# A nanobody against an acetolactate synthase small subunit

The surface this nanobody covers joins a helix, carrying both charged and hydrophobic side chains, to a neighboring strand and loop. It belongs to the small subunit of acetolactate synthase from a Chloroflexota bacterium. All structures here are modeled, so every effect on binding is a prediction rather than a measurement.

Target: MKVSRNGSRQTIAALVEDRPGVLTRVASLFRRRGYNIESLAVGTTDEQGVSRMTIVVEGTSEVGDQVAKQLDKLIDVINAAVLDSTESIDRELALIKVVARPDQRREILDVAEIFRASVVDLSVSSLIIQITAANETIEALTDNLRPYGILEMVRTGAIALVRGEDTTQVVEFEDDELRRFHMGSGRIPTGQLPHLSD

Starting nanobody: EVQLVESGGGLVQAGGSLRLSCAASGFTFSDEVMYWYRQAPGKEREWVAAIDSDGETAYADSVKGRFTISRDNSKNTVYLQMNSLKPEDTAVYYCNVLIIDEGGISTDYWGQGTQVTVSS

Predicted starting complex, target first:
């Protein structure tokens, strides 16, 4: 058995301008290229007019690099980078509705406690468990809950940040006219953050 | 602050009936699932019956058709009507509620229990 790389999930972060059509252009790119999106989460940042996308795709590190490179070419994308799983933090919220016969309730509560998950709903025959965790932990919890019967599950999709002092923030320009000029003629020039050179 | 107080236990002949009550306080009773458990001497505590906030019920196989759980939200009380009692129903009967707080932490609360003894 050969283990040469961690290739099944690639996490990409993209900083985007908040404009109508941004999500459509990203989706169209993925459709044209045939990328298999596992999840996509979009939210605002602390910088007005800038949102962050966290995109998880199935594939090798080469696929991840290609996705980041292709995203970076879109007019609305300020910066895109692959986040190395060993050098980043990822989190996802999941709600899992589980069959819970009253005589099995204690076992299920014990499983939830081990995973530091919360019970957020209880009926005579079911529970809803909430967990905020990394993908691997949510998968492990799900696997441990599967023997009881999972009635339904919903997940937000992962969000992620690189560890430490490094960032994926917009390269600041001292002159807003320069930024507007570049947007009008194409892509905004992005500063190369050292940790994002993958 | 959560308190559960069982009553209504006693000695009864096989084939007889008893009605257990559990008075609850310290939480919003109408929102919660209420449970009855029992523990016979030398055995583990086992679930008997449950009733949720909508009045849906569930029973252990050993008591189906003989026991009925009910609730009165105006009195913050859950009941267990036990009919056709058998010596194997002899146990301490406990009222239980699982409370989920604002942070999603669940805590089990138990009453002190009421003894039911069924003589043959």

Residues are numbered sequentially along each chain, not by an antibody scheme. Each variant is built on and compared with the working design, the best so far. Mutations are always in the binder.

## Glutamate in place of Asp52

Asp52, in CDR2, rests against target Val124. Lengthening it to glutamate gives a predicted loss. The variant has no reliable docked position; possibly the longer side chain lacks room.

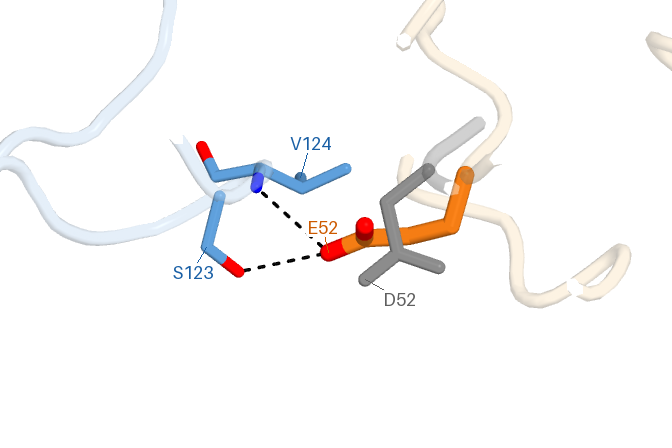
Glutamate in place of Asp52 near target Ser123 and Val124, with the old side chain gray, the new one orange and the target blue. Throughout, dashed lines are the polar contacts of just the one model drawn; some don't hold up in repeat predictions, and the text doesn't count them.

## Alanine in place of Val33, isoleucine in place of Asp108

Val33 in CDR1 contacts target Leu122, Ser123 and Val124, while Asp108 in CDR3 forms a salt bridge with target Arg105. Predicted binding is far weaker, and the placement is uncertain. Less hydrophobic contact, the missing charge or both could be responsible.

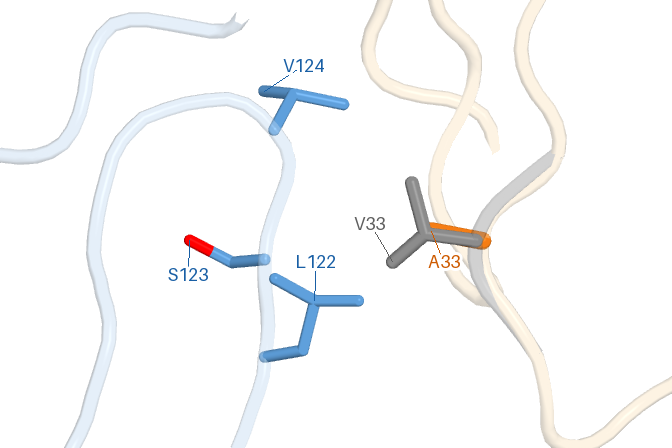
Alanine in place of Val33, overlaid on the earlier pose, with target Leu122, Ser123 and Val124.

## Leucine in place of Asp52

Leucine puts a hydrophobic group where aspartate meets target Val124. This variant is predicted to bind worse and does not dock convincingly. With glutamate also unfavorable, neither charge nor hydrophobicity seems sufficient here; compactness may matter.

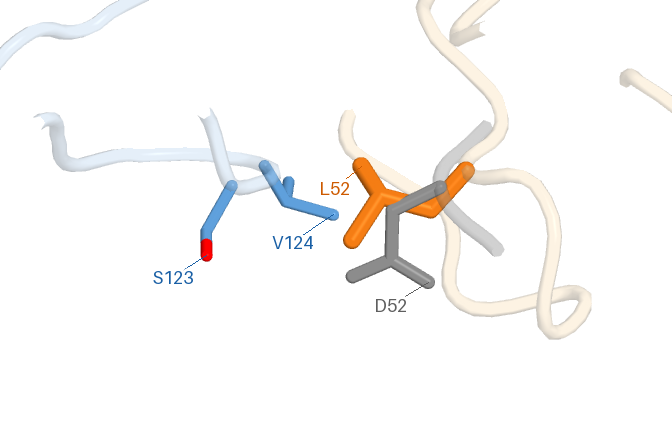
Leucine in place of Asp52, beside target Ser123 and Val124.

## Tyrosine in place of Gly104, glycine in place of Ser106

In CDR3, Gly104 makes a backbone-to-backbone hydrogen bond with target Val119, and Ser106 grazes target Leu109. Predicted binding is essentially unchanged, so neither mutation is kept.

Tyr104 retains the bond, which needs no side chain, and Gly106 has no lasting contact. Binder Ile105 now reaches target Leu109, Ala112 and Glu113, without net benefit.

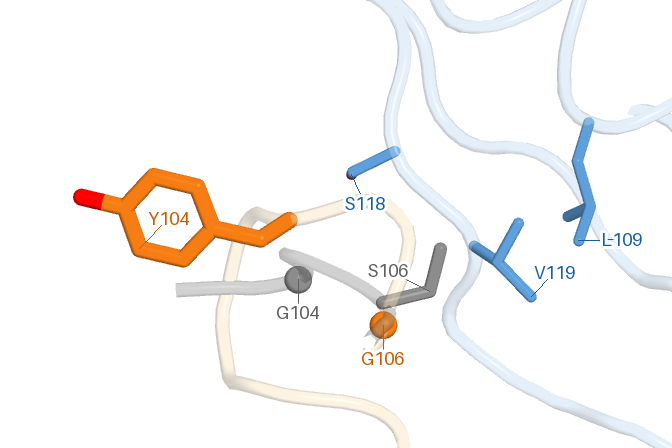
Tyrosine in place of Gly104 and glycine in place of Ser106, with target Leu109, Ser118 and Val119.

## Threonine in place of Glu56

Glu56 in CDR2 only brushes target Val124. The mutation is computed to be about neutral and is set aside. Thr56 sits more closely against that valine, and binder Asp52 gains contact with target Ser123, but these additions apparently contribute little.

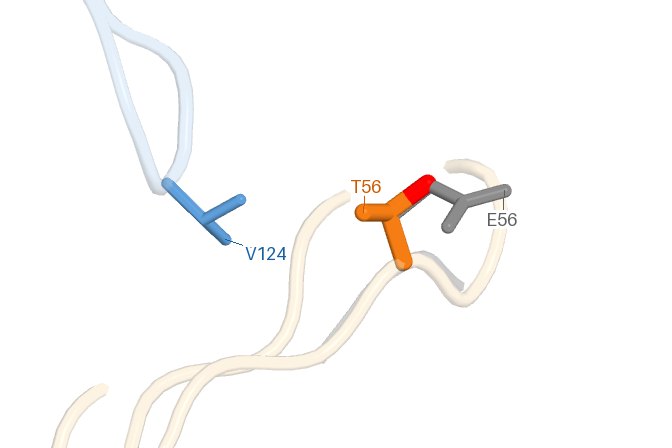
Threonine in place of Glu56, next to target Val124.

## Threonine in place of Tyr35, valine in place of Leu98

Tyr35 in CDR1 lies against target Pro102, Arg105 and Leu122 and hydrogen-bonds to the arginine. Leu98 in CDR3 touches target Arg105, Leu109 and Leu122. The pair yields a predicted gain and enters the working design.

Thr35 keeps the hydrogen bond, and Val98 keeps contact with target Leu122. Elsewhere, binder Ala58 meets target Val124, the Gly103 backbone bonds to target Ser118, and Ser106 bonds to target Arg106. Binder Ile100 loses target Val120 and Asp121, and Asp108 gives up its bridge to target Arg105. Smaller side chains may let the nanobody settle differently, though neither mutation can be credited separately.

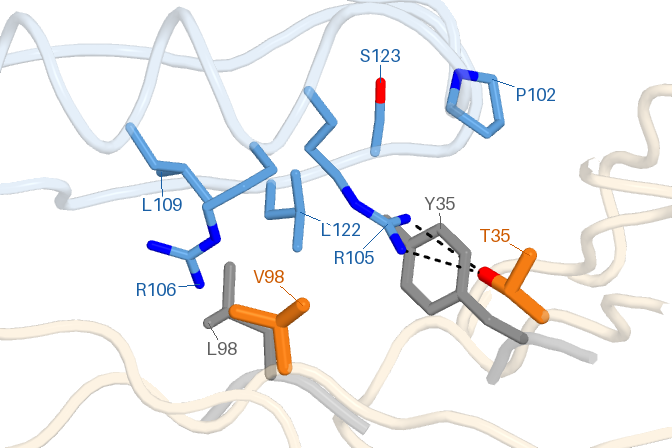
Threonine in place of Tyr35 and valine in place of Leu98, with target Pro102, Arg105, Arg106, Leu109, Leu122 and Ser123.

## Phenylalanine in place of Ile100, glutamate in place of Asp108

In CDR3, Ile100 contacts target Val119, and Asp108 now pairs with target Arg106. The result is a large predicted loss, with no dependable binding geometry. The ring may crowd the strand, or the longer acid may misplace its charge.

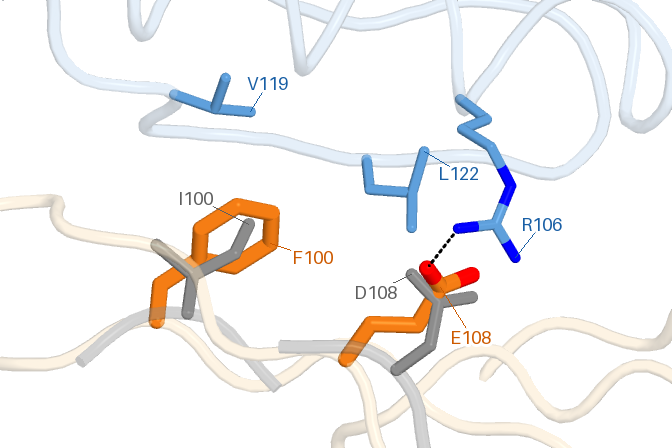
Phenylalanine in place of Ile100 and glutamate in place of Asp108, with target Arg106, Val119 and Leu122.

## Leucine in place of Ala58

Ala58 in CDR2 offers target Val124 just a methyl group. With leucine, predicted binding is stronger, and the mutation is carried forward. Leu58 spans target Pro102, Val124 and Ser125, probably covering nonpolar surface that alanine cannot reach.

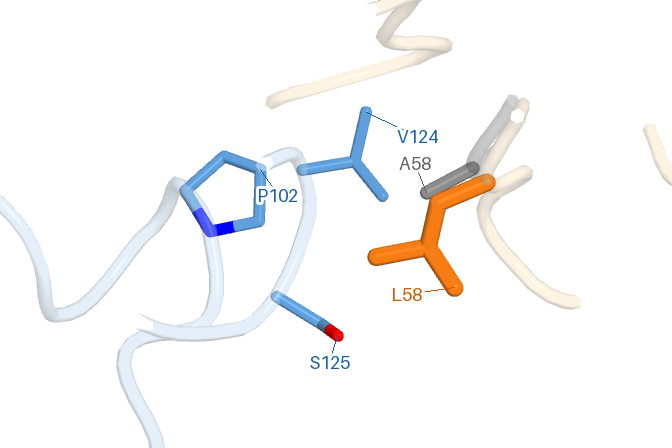
Leucine in place of Ala58, with target Pro102, Val124 and Ser125.

## Serine in place of Glu56, glycine in place of Ser106

Glu56 lightly touches target Val124, while Ser106 hydrogen-bonds to target Arg106 and contacts target Leu109. Together the mutations are computed to be favorable, and both join the working design.

Ser56 remains marginal, and Gly106 bonds to target Arg106 through its backbone. Binder Ile105 gains target Glu113, while Asp52 loosens its contact with target Val124. Glycine may help CDR3 fit the helix, but its earlier pairing was neutral, and its own contribution is unresolved.

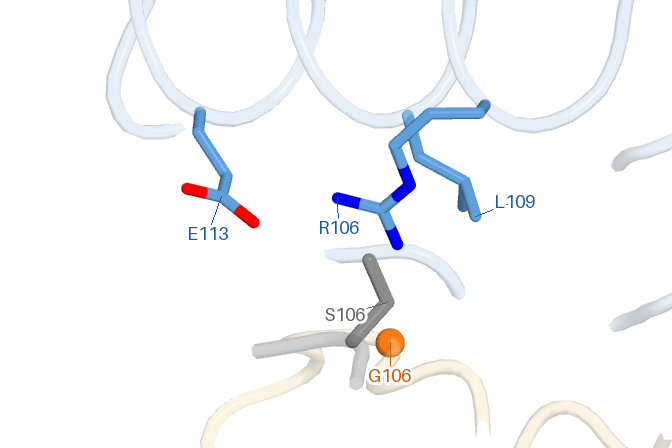
Glycine in place of Ser106, with target Arg106, Leu109 and Glu113.

## Tyrosine in place of Asp52, lysine in place of Ser56

Asp52 now skims target Leu122, Ser123 and Val124, and Ser56 skims the same valine. This variant is predicted to bind much worse, and its orientation is unresolved. Crowding at position 52 would fit the earlier results, although lysine may contribute.

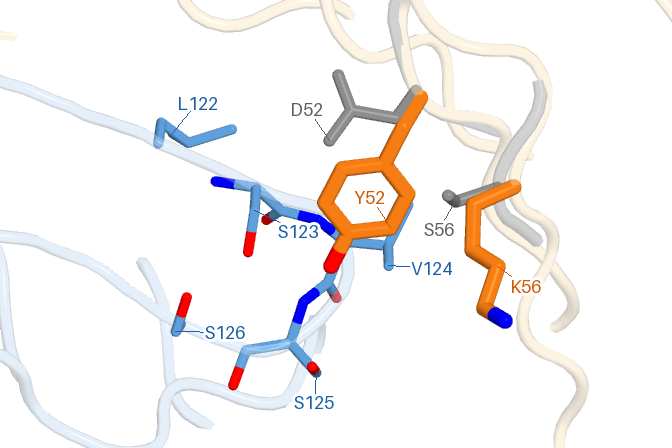
Tyrosine in place of Asp52 and lysine in place of Ser56, overlaid on the earlier pose, with target Leu122 through Ser126.

## Tryptophan in place of Val33

Val33 sits against target Leu122, Ser123 and Val124. Tryptophan is computed to be strongly unfavorable.

The ring keeps those contacts and adds target Pro102 and Arg105, while binder Asp52 gains target Val124 and Val98 gains target Arg105. However, Thr35 loses its hydrogen bond to that arginine, and binder Ala50 loses target Val124. The bulk likely displaces neighbors that matter more than the added contacts.

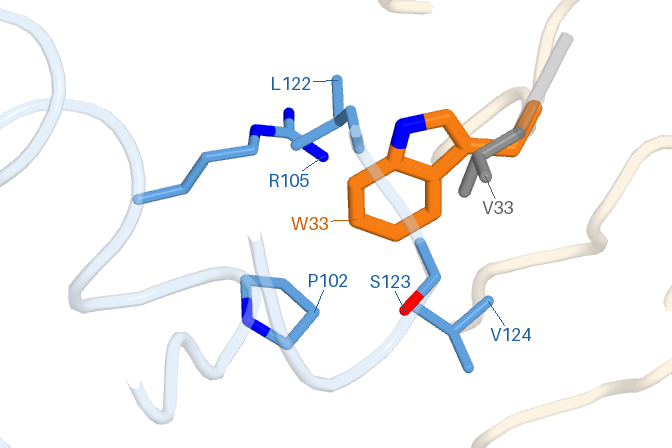
Tryptophan in place of Val33, with target Pro102, Arg105, Leu122, Ser123 and Val124.

## Glutamate in place of Thr35

Thr35 hydrogen-bonds to target Arg105. Glutamate brings a large predicted loss, and no trustworthy complex emerges. An acid can pair with arginine, but burying this one may cost more than the pairing returns.

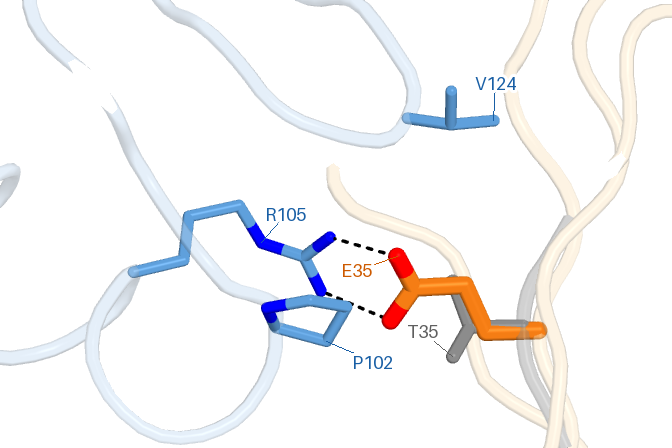
Glutamate in place of Thr35, with target Pro102, Arg105 and Val124.

## Threonine in place of Ile51, glycine in place of Asn96

Ile51 in CDR2 grazes target Val124, and Asn96 in CDR3 grazes target Arg105. Predicted binding is weaker.

Thr51 stays peripheral, and Gly96 makes no persistent contact. Binder Val98 gains target Leu109, but framework Tyr37 loses its hydrogen bond to the backbone of target Pro102. The original residues may support the nanobody's shape more than they grip the target.

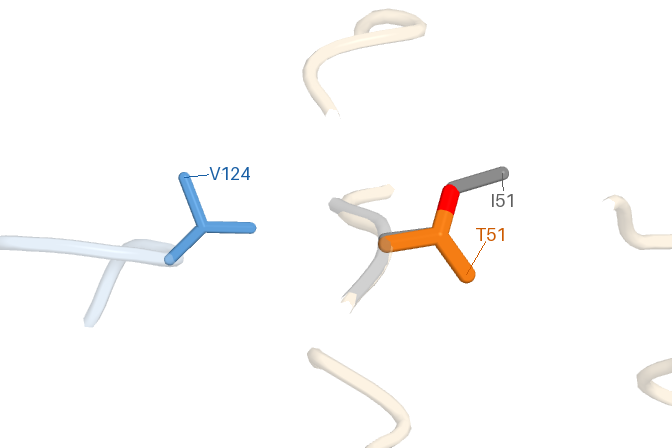
Threonine in place of Ile51, near target Val124.

## Phenylalanine in place of both Thr35 and Ser56

Thr35 bonds to target Arg105, while Ser56 lies at the fringe of target Val124. The variant is predicted to bind far worse.

Phe35 contacts target Pro102, Arg105 and Leu122, and Phe56 contacts target Val124. Phe35 lacks the hydroxyl that lets tyrosine and threonine bond to the arginine, a plausible cause, though either ring could be responsible.

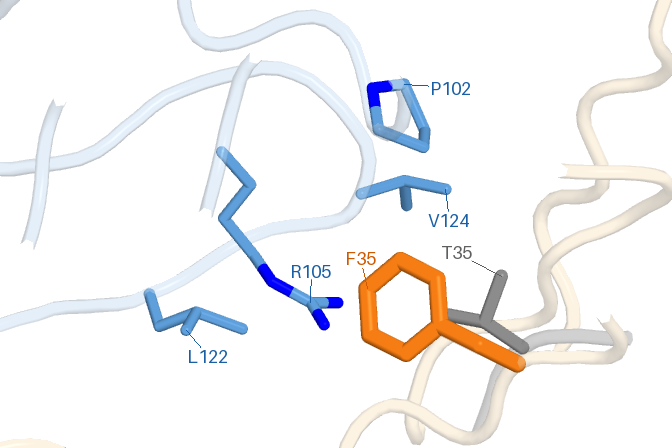
Phenylalanine in place of Thr35, with target Pro102, Arg105, Leu122 and Val124.

## Isoleucine in place of Leu58

Leu58 covers target Pro102 and Val124. Predicted binding hardly changes, and leucine stays. Ile58 touches the same residues, suggesting that hydrophobic size matters more here than branching.

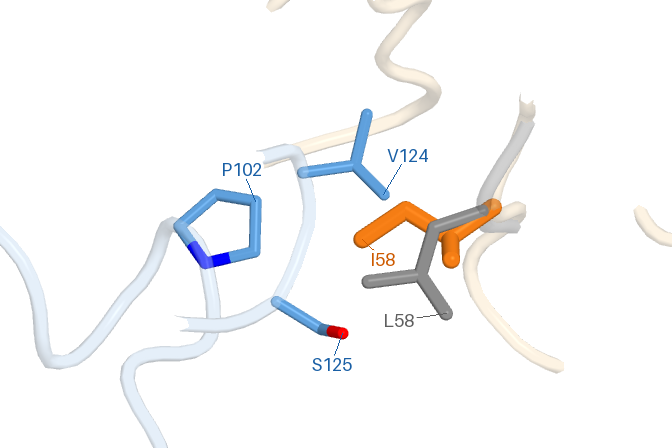
Isoleucine in place of Leu58, with target Pro102, Val124 and Ser125.

## Valine in place of Ala50, lysine in place of Gly104

Ala50 in CDR2 contacts target Val124, and Gly104 bonds to the backbone of target Val119. The combination is computed to be highly unfavorable.

Val50 adds target Pro102, but binder Leu58 loses that proline and Val33 loses target Val124. Lys104 merely brushes target Ser118, and the backbone bonds from binder positions 103 and 104 disappear. Crowding in CDR2 or displacement of CDR3 could explain the loss; since tyrosine is tolerated at 104, size alone is an unlikely explanation there.

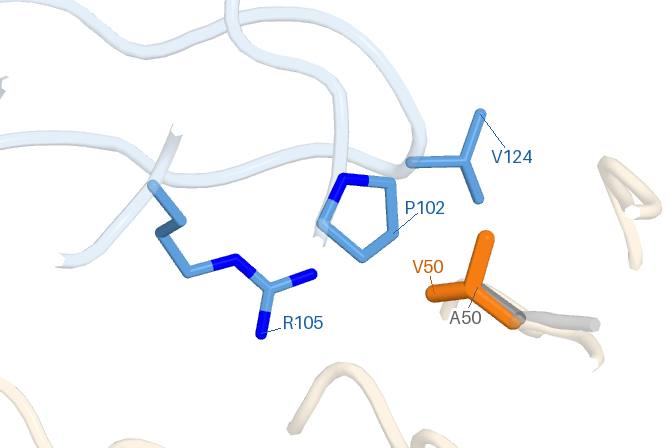
Valine in place of Ala50, with target Pro102, Arg105 and Val124.

## What this target wants from a binder

The best design carries Thr35, Ser56, Leu58, Val98 and Gly106. It is predicted to bind far better than the starting nanobody, with moderate confidence in the modeled interface.

Final nanobody: EVQLVESGGGLVQAGGSLRLSCAASGFTFSDEVMTWYRQAPGKEREWVAAIDSDGSTLYADSVKGRFTISRDNSKNTVYLQMNSLKPEDTAVYYCNVVIIDEGGIGTDYWGQGTQVTVSS

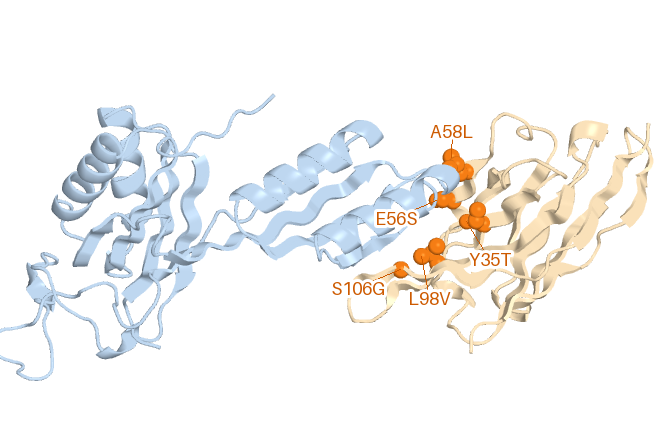
The final complex, with the target pale blue, the binder pale orange and side chains that differ from the start as orange spheres.

The predictions favor closely fitted hydrophobic side chains over target Pro102, Leu122 and Val124: valine at binder positions 33 and 98, alanine at 50, and leucine or isoleucine at 58. Framework Trp47 also covers the proline, and Tyr37 bonds to its backbone.

Toward the target's arginines, they favor a small hydroxyl side chain at binder position 35 for Arg105, and aspartate at 108 with the Gly106 backbone for Arg106. CDR3 also holds target Ser118 and Val119 through the backbone of Gly103 and Gly104, while binder Ile100 meets target Val119 and Ile105 meets target Glu113.

The predictions argue against a large ring at binder position 33, an acid at 35 and bulkier replacements for Asp52. Mutations tested only in pairs remain less certain, but added contact tends to be unfavorable when it costs the hydrogen bonds to the target's Arg105 or backbone.